Our target was a bacterial YdhG-like domain-containing protein, of which this sequence may represent a single domain: MNQLLRFSASVKRDPAIETWMKAHTGDLGVIAQHWFEVMRKCGDDVHELLHDGHPTACIADAAFGYVNAFKAHVNVGFFRGAEIADPEGLLEGTGKFMRHVKLRPDRDFNASALTKLIDTAYTDMKKRVQAESQRACSCCPSNEKRPNAGKSNDTHGRANSD

The site lay along a helical face and its neighbouring loops. Facing it was an 82-residue minibinder, which began as: SGEYERQFLKNFKIALAELQARKAALEKEVAALGVTGDVDDLIPPAKLPPKQQVAQALKKTQNKIKTFEQIKVAFLAVMRSN

Folding the sequences together gives this model.
């Protein structure tokens, strides 16, 4: 079906990505690190892992983006790139869902458009994750409620296990 | 986070310094060869005369430096928006 690609190993901060960044210090590595940081800053709910040797960004465990540094370019990839809006036409690739933007540092590129595309991918994945949670939970409209901390139904807690 | 910002800026400074050194060396080469005029940076280097290969390398290095300055500005803006 339309299941999200999920990585149970995703965490808030993955030390393997720090190691990856230390190993990628050339001009292409600096570019890849920048665009991964843009992914990280999309929201406080962004988690990460090093997947298949690539820094990968997730909302919880649902992957939306990755970066990879090659010899002559950087790919900024999108796990559901075929299904997100791309008004500037940045996306390349022929996969069923995955797309990427190829960045060549010796050429001009539209950083503003790429930033918007990353935000579009994050926003799209956030909606998909929320839709899955709403089917399981039947929650009230999310915009008007406080964070659904009470949805945990955590009986291990102390004061408010009622 | 502050740790990622510091590591990025350290890596950025090293890579930019290497680009600036390469630019300076290529500028000296271009001046010594007396190369003038525009060079198409889309033509594969093997299809260019040797003098124009040096000029193309300089132009590509200058473009990389522009990319780094653009990224620096964008990176600092993202960090400061927090």
């Amino acid at each position: 079906m339309n299941q999200l690609l999920r990585f149970s190993a995703s965490v808030k901060r993955d030390p393997a990505i720090e190691t990856w960044m230390k190993a990628h210090t050339g001009d292409l590595g600096v570019i890849a690190q920048h665009w991964f940081e843009v992914m990280r800053k999309c929201g406080d709910d962004v988690h990460e892992l090093l997947h298949d040797g690539h820094p990968t960004a997730c909302i919880a465990d649902a992957a939306f983006g990755y970066v990879n540094a090659f010899k002559a370019h950087v790919n900024v990839g999108f796990f559901r790139g075929a299904e997100i809006a791309d008004p500037e036409g940045l996306l390349e690739g022929t996969g069923k869902f995955m797309r990427h933007v190829k960045l060549r540092p010796d050429r001009d590129f539209n950083a503003s458009a790429l930033t918007k595309l990353i935000d579009t991918a994050y926003t799209d994945m956030k909606k998909r994750v929320q839709a899955e949670s709403q089917r399981a939970c039947s929650c009230c409209p999310s915009n008007e409620k406080r964070p659904n901390a009470g949805k945990s139904n955590d009986t291990h807690g102390r004061a408010n296990s009622d | 986070s502050g740790e990622y910002e510091r590591q990025f800026l350290k890596n950025f400074k090293i890579a930019l310094a290497e680009l600036q050194a390469r630019k300076a060396a290529l500028e000296k080469e271009v001046a010594a060869l007396g190369v003038t005029g525009d060079v198409d940076d889309l033509i594969p280097p093997a299809k260019l005369p040797p003098k124009q290969q040096v000029a193309q390398a300089l132009k590509k290095t200058q473009n990389k430096i522009k990319t780094f300055e653009q990224i620096k500005v964008a990176f600092l803006a993202v960090m400061r928006s927090n």

On the target, Val30 and Ile31 formed a small hydrophobic patch, bordered by Gly26 and Asp27 on one side and Gln33, His34, Glu37 and Arg40 on the other. The target loop from Pro105 to Phe109 completed the site, which the binder met mainly through two helices. Every structure and outcome here was computed, and none was measured. Each candidate was made from, and compared with, the best design so far, called the template.

## Candidate 1: F68K

F68K, in the binder's second helix, was predicted to be neutral, and the template stayed. Phe68 had rested against the target's Asp27, Val30 and Ile31. Lysine left the hydrophobic residues and formed a salt bridge with Asp27, while the pose shifted and the binder's Lys64 lost its own bridge there. One charge pair had apparently replaced another.

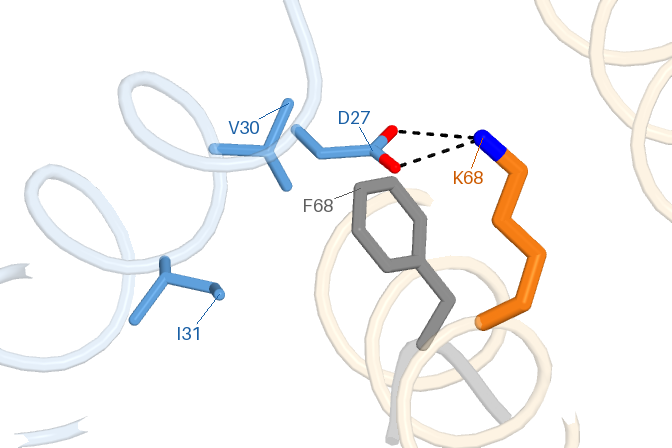
F68K beside target Asp27, Val30 and Ile31, with the old side chain in gray, the new one in orange and target residues in blue. The close-ups each come from a single predicted structure, whose polar contacts are dashed; the text goes by what most predictions agree on, which may be fewer bonds.

## Candidate 2: N11L

With N11L, in the first helix, the modelled interaction got weaker, and the mutation was dropped. Asn11 had touched the target's Thr25 and hydrogen-bonded to Gln33. A leucine side chain cannot make that bond, a plausible cause, although the candidate could not be placed reliably on the target.

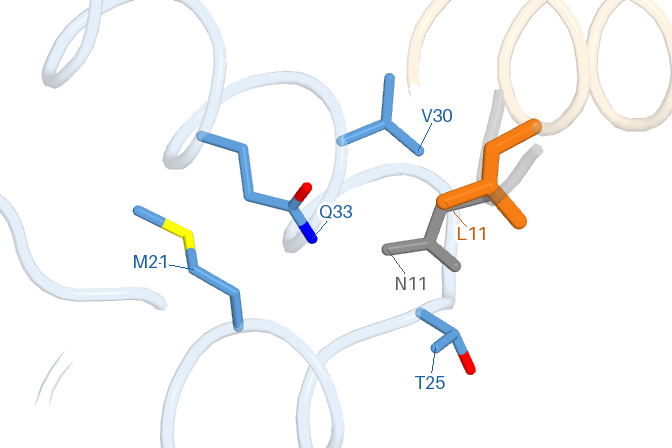
N11L with target Met21, Thr25, Val30 and Gln33.

## Candidate 3: N11S/K60Y

Predicted affinity decreased sharply with N11S/K60Y, which was also dropped. Serine may have been too short to reach Asn11's partners, and tyrosine removed the positive charge that Lys60 had held against the target's Asp106. With no dependable pose, the blame could not be divided.

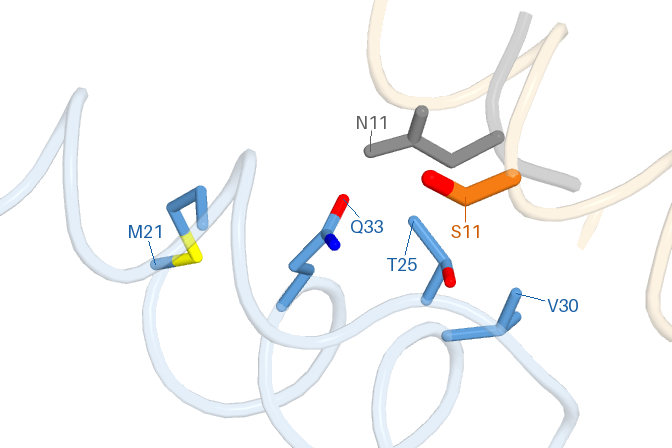
N11S among target Met21, Thr25, Val30 and Gln33.

## Candidate 4: D41I/K64R

D41I/K64R made the modelled interaction much stronger and became the template. In the second helix, Arg64 kept lysine's salt bridge to the target's Asp27 and its packing against Pro105 and Asp106. In the binder's loop, Asp41 had grazed the target's Asp106 and Arg107, whereas Ile41 grazed only Asp106. The binder's Leu19 also gained contact with Asp27.

Why so large an effect? Arginine's broad charged group may have suited this acidic edge, and removing a negative charge near Asp106 may have helped. But the contacts changed little, and neither mutation was tested alone.

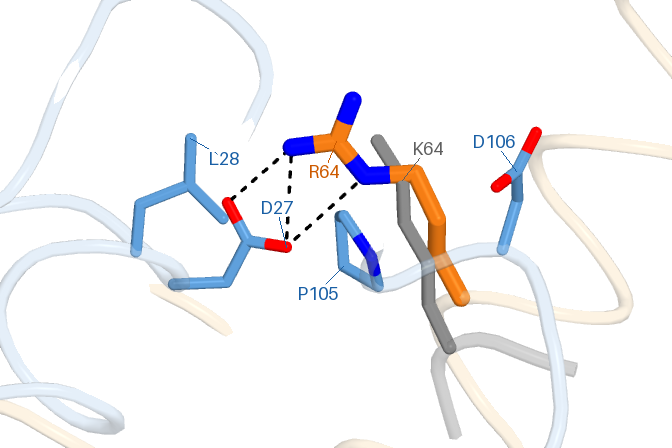
K64R with target Asp27, Leu28, Pro105 and Asp106.

## Candidate 5: Y4D

Y4D, early in the first helix, was predicted to stabilize the complex and was carried forward. In the template, Tyr4 had leaned on and hydrogen-bonded to the target's Glu37. Aspartate instead formed salt bridges with the target's Arg13 and Arg40. That attraction presumably outweighed the repulsion from having Asp4 near Glu37 and the binder's Glu3 newly near the target's Glu18.

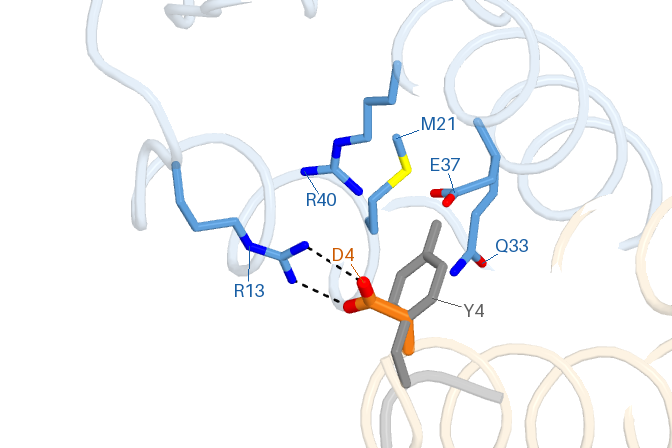
Y4D with target residues including Arg13, Glu37 and Arg40.

## Candidate 6: A15I

A15I was predicted to be strongly deleterious, so alanine stayed. From the first helix, Ala15 had sat against the target's Gly26 and Asp27. Isoleucine reached Val30 as well, but the binder's Leu19 lost contact with Asp27. Glycine lets a helix approach closely, and a bulky, branched side chain probably wedged the surfaces apart.

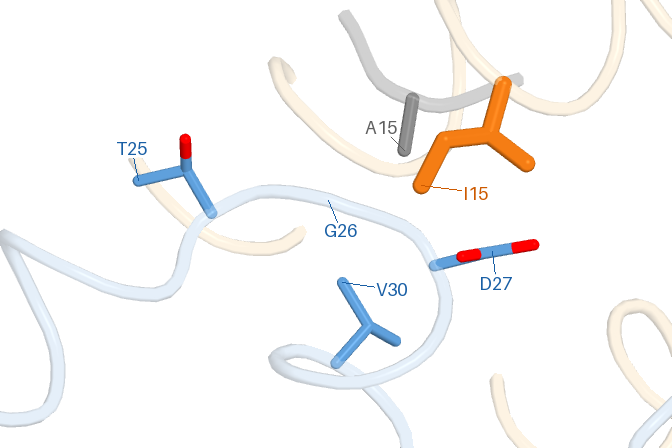
A15I facing target Thr25, Gly26, Asp27 and Val30.

## Candidate 7: A15T/T67D

The modelled interaction got far weaker with A15T/T67D, and neither mutation was kept. No trustworthy pose emerged, so the old contacts were the only guide. Threonine put a branched side chain in Ala15's close quarters by the target's Gly26. Meanwhile Thr67, in the second helix, had hydrogen-bonded to the backbone of the target's Pro105, and a charged aspartate cannot donate such a bond. Either change could have done the damage.

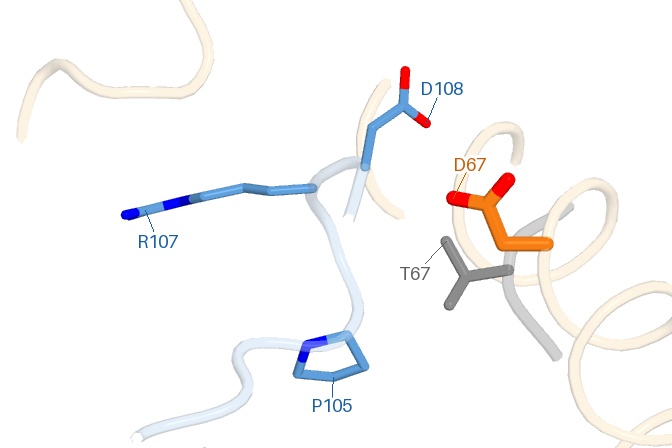
T67D, laid onto the earlier design's pose, near target Pro105, Arg107 and Asp108.

## Candidate 8: A15I/V78I

A15I/V78I was predicted to destabilize the complex severely, leaving the template unchanged. Late in the second helix, Ile78 added the target's Val38 to valine's contacts with Glu37 and Lys41. Ile15 again reached the target's Val30, and the binder's Leu19 again left Asp27. Among other rearrangements, the binder's Asp4 lost its bridge to Arg40. Since A15I alone had been so costly, it was the likelier cause, and V78I did not rescue it.

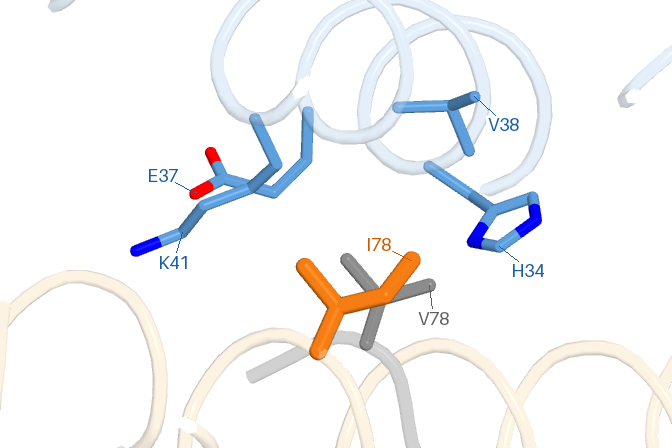
V78I beside target His34, Glu37, Val38 and Lys41.

## Candidate 9: D4P/F12L

D4P/F12L brought a large decrease in predicted affinity and was set aside. Proline removed the charge that had paired with the target's Arg13 and Arg40, and may have disturbed the first helix. Leucine replaced the ring that Phe12 had laid against the target's Val30. The binder's placement was too uncertain to show which mattered.

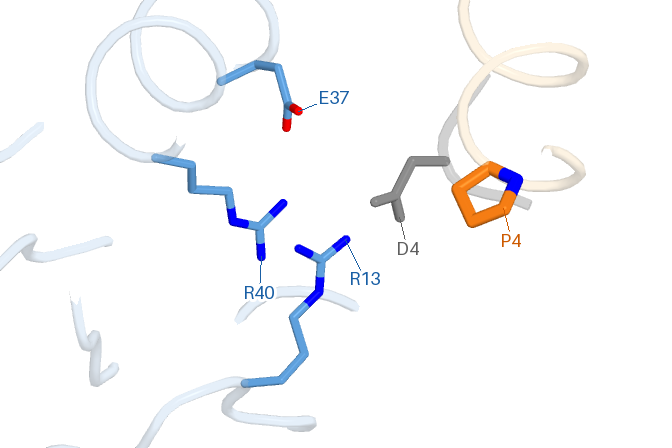
D4P with target Arg13, Glu37 and Arg40.

## Candidate 10: F68L/A74D

Predicted affinity increased with F68L/A74D, making it the new template. Leu68 stayed against the target's Asp27 and Val30 but gave up Ile31, while the binder's Ile71 gained Val30. Further along the second helix, Ala74 had only brushed the target's His34, and Asp74 brushed His34 and Ala111. Perhaps the smaller leucine let the helix settle differently, but the contacts did not clearly explain the gain or assign it to either mutation.

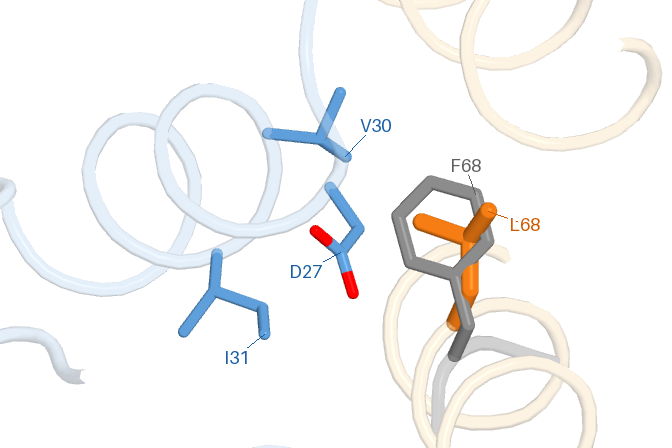
F68L against target Asp27, Val30 and Ile31.

## Candidate 11: D4H/I71V

D4H/I71V left the modelled interaction about as strong, and the template stood. His4 traded aspartate's salt bridges for a hydrogen bond to the target's Glu37 and packing against Arg40, so relief from repulsion by Glu37 may have offset the loss. The shorter Val71 let go of the target's Val30 but held Ile31 and His34.

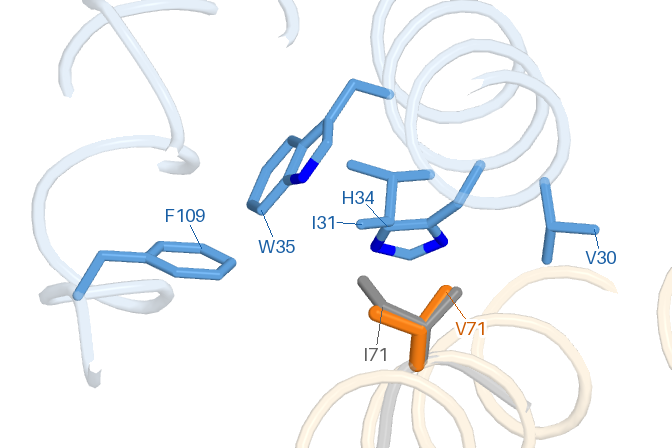
I71V with target residues including Val30, Ile31 and His34.

## Candidate 12: K23S/M79E

The pair K23S/M79E was predicted to be neutral and was not adopted. Neither lysine nor serine at position 23, in the first helix, made lasting contact with the target. In the second helix, Met79 had lain against the target's Glu37, and glutamate put a like charge beside it. Surrounding water may have softened that repulsion.

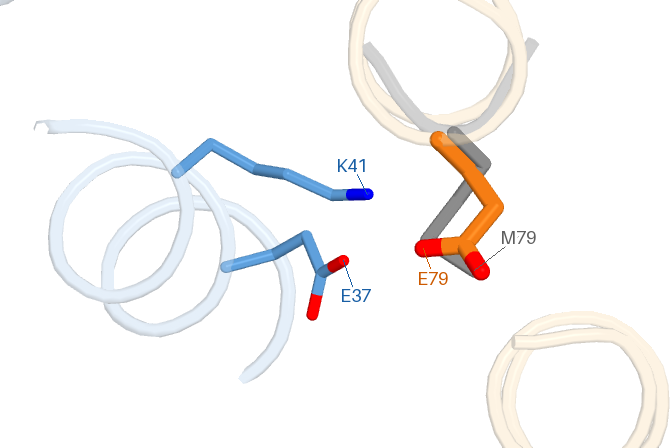
M79E near target Glu37 and Lys41.

## Candidate 13: F8S/L68Y

With F8S/L68Y, the modelled interaction became much weaker, and the template was retained. Phe8, in the first helix, had covered the target's Val30 and Gln33, and Leu68 had met Asp27 and Val30. Now the binder took a different pose, with Ser8 at the target's Asp52 and Tyr68 against its Leu5, hydrogen-bonding to the backbone of Leu4 and Arg6. Losing Phe8's ring, adding a hydroxyl-bearing ring at 68, or both may have spoiled the fit around Val30.

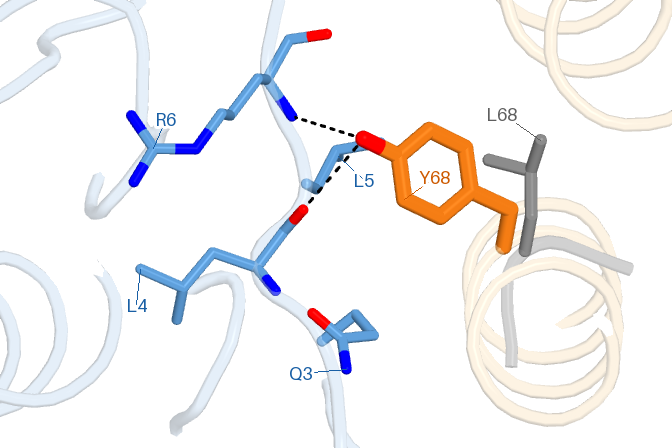
L68Y, with the old binder laid onto the new pose, beside target Gln3, Leu4, Leu5 and Arg6.

## Candidate 14: N11Q/F12D

N11Q/F12D was predicted to be highly deleterious and went no further. In the template, Asn11 had hydrogen-bonded to the backbone of the target's Met21 and touched Thr25, while Phe12 only skimmed Val30. Glutamine may have been too long for that bond, and aspartate would have brought charge near the hydrophobic patch. Without a reliable pose, both ideas remained guesses.

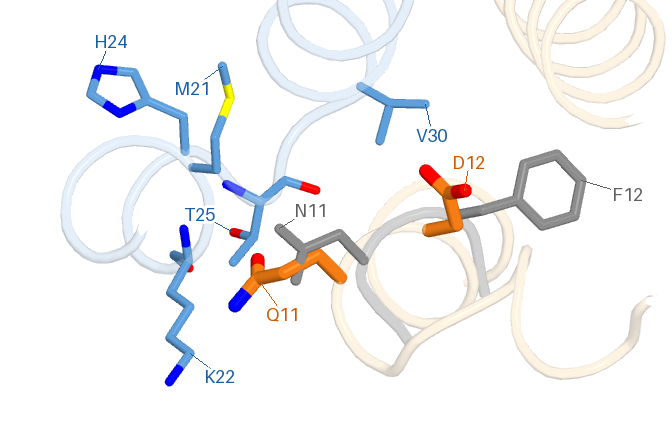
N11Q/F12D, laid onto the earlier design's pose, with target residues including Met21, Thr25 and Val30.

## Candidate 15: L42I/I71T

Predicted affinity hardly moved with L42I/I71T, so the template remained. In the binder's loop, Ile42 met the target's Arg107 as leucine had. Thr71 kept isoleucine's contacts with the target's Val30, Ile31 and His34, suggesting that a smaller branched side chain sufficed, even with a hydroxyl.

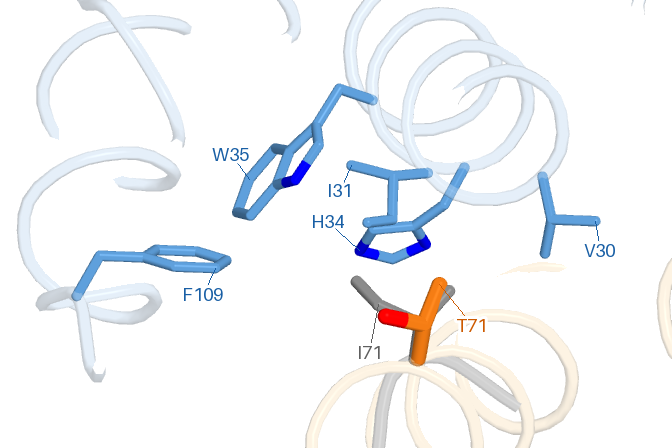
I71T with target residues including Val30, Ile31 and His34.

## Candidate 16: D74Y/N82Q

D74Y/N82Q was predicted neither to stabilize nor to destabilize the complex appreciably, and was not kept. Where Asp74 had scarcely reached the target, tyrosine rested against its Phe109 and Ala111. The binder's terminal residue made no sustained contact as asparagine or glutamine. Extra packing at this rim apparently added little.

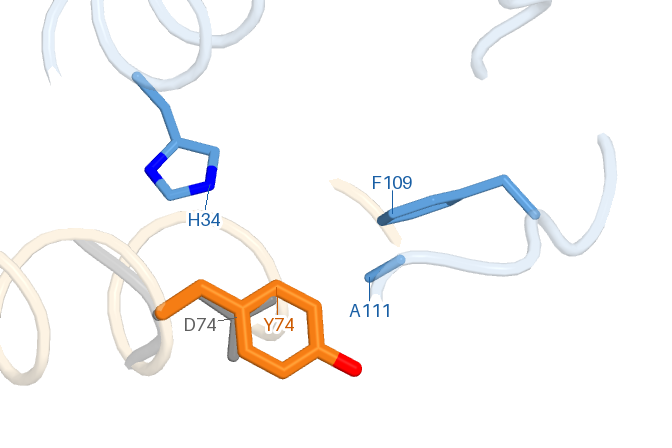
D74Y near target His34, Phe109 and Ala111.

## The best design and its lessons

Candidate 10 finished best, carrying Y4D/D41I/K64R/F68L/A74D, with a modelled interaction far stronger than the starting design's. Its sequence was: SGEDERQFLKNFKIALAELQARKAALEKEVAALGVTGDVDILIPPAKLPPKQQVAQALKKTQNRIKTLEQIKVDFLAVMRSN

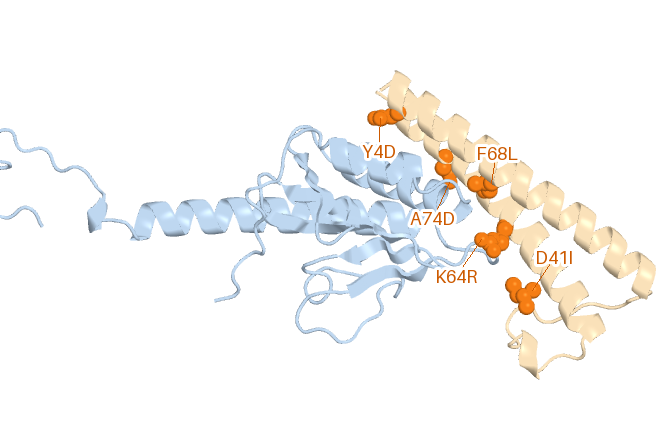
The final complex, with the target in pale blue, the binder in pale orange and side chains that differ from the start as orange spheres.

So what did this target want? The predictions favored covering its Val30 and Ile31 patch with the binder's hydrophobic Phe8, Leu68 and Ile71, although lysine at 68 and valine or threonine at 71 were tolerated. Around that patch they favored complementary charges, with the binder's Arg64 at the target's Asp27 and the binder's Asp4 by Arg13 and Arg40. A candidate with histidine at position 4 did about as well. The binder's Asn11 and Thr67 supplied short polar side chains that hydrogen-bonded to the target's backbone, and the small Ala15 fitted against the target's Gly26.

Binder positions 23, 42, 74, 79 and 82 accepted the substitutions tried. The clearest things to avoid were bulk at position 15 and a hydrophobic replacement for Asn11. On the less direct evidence of paired mutations, the predictions also favored keeping Phe8, Phe12, Lys60 and Thr67, and avoiding proline at 4 and tyrosine at 68.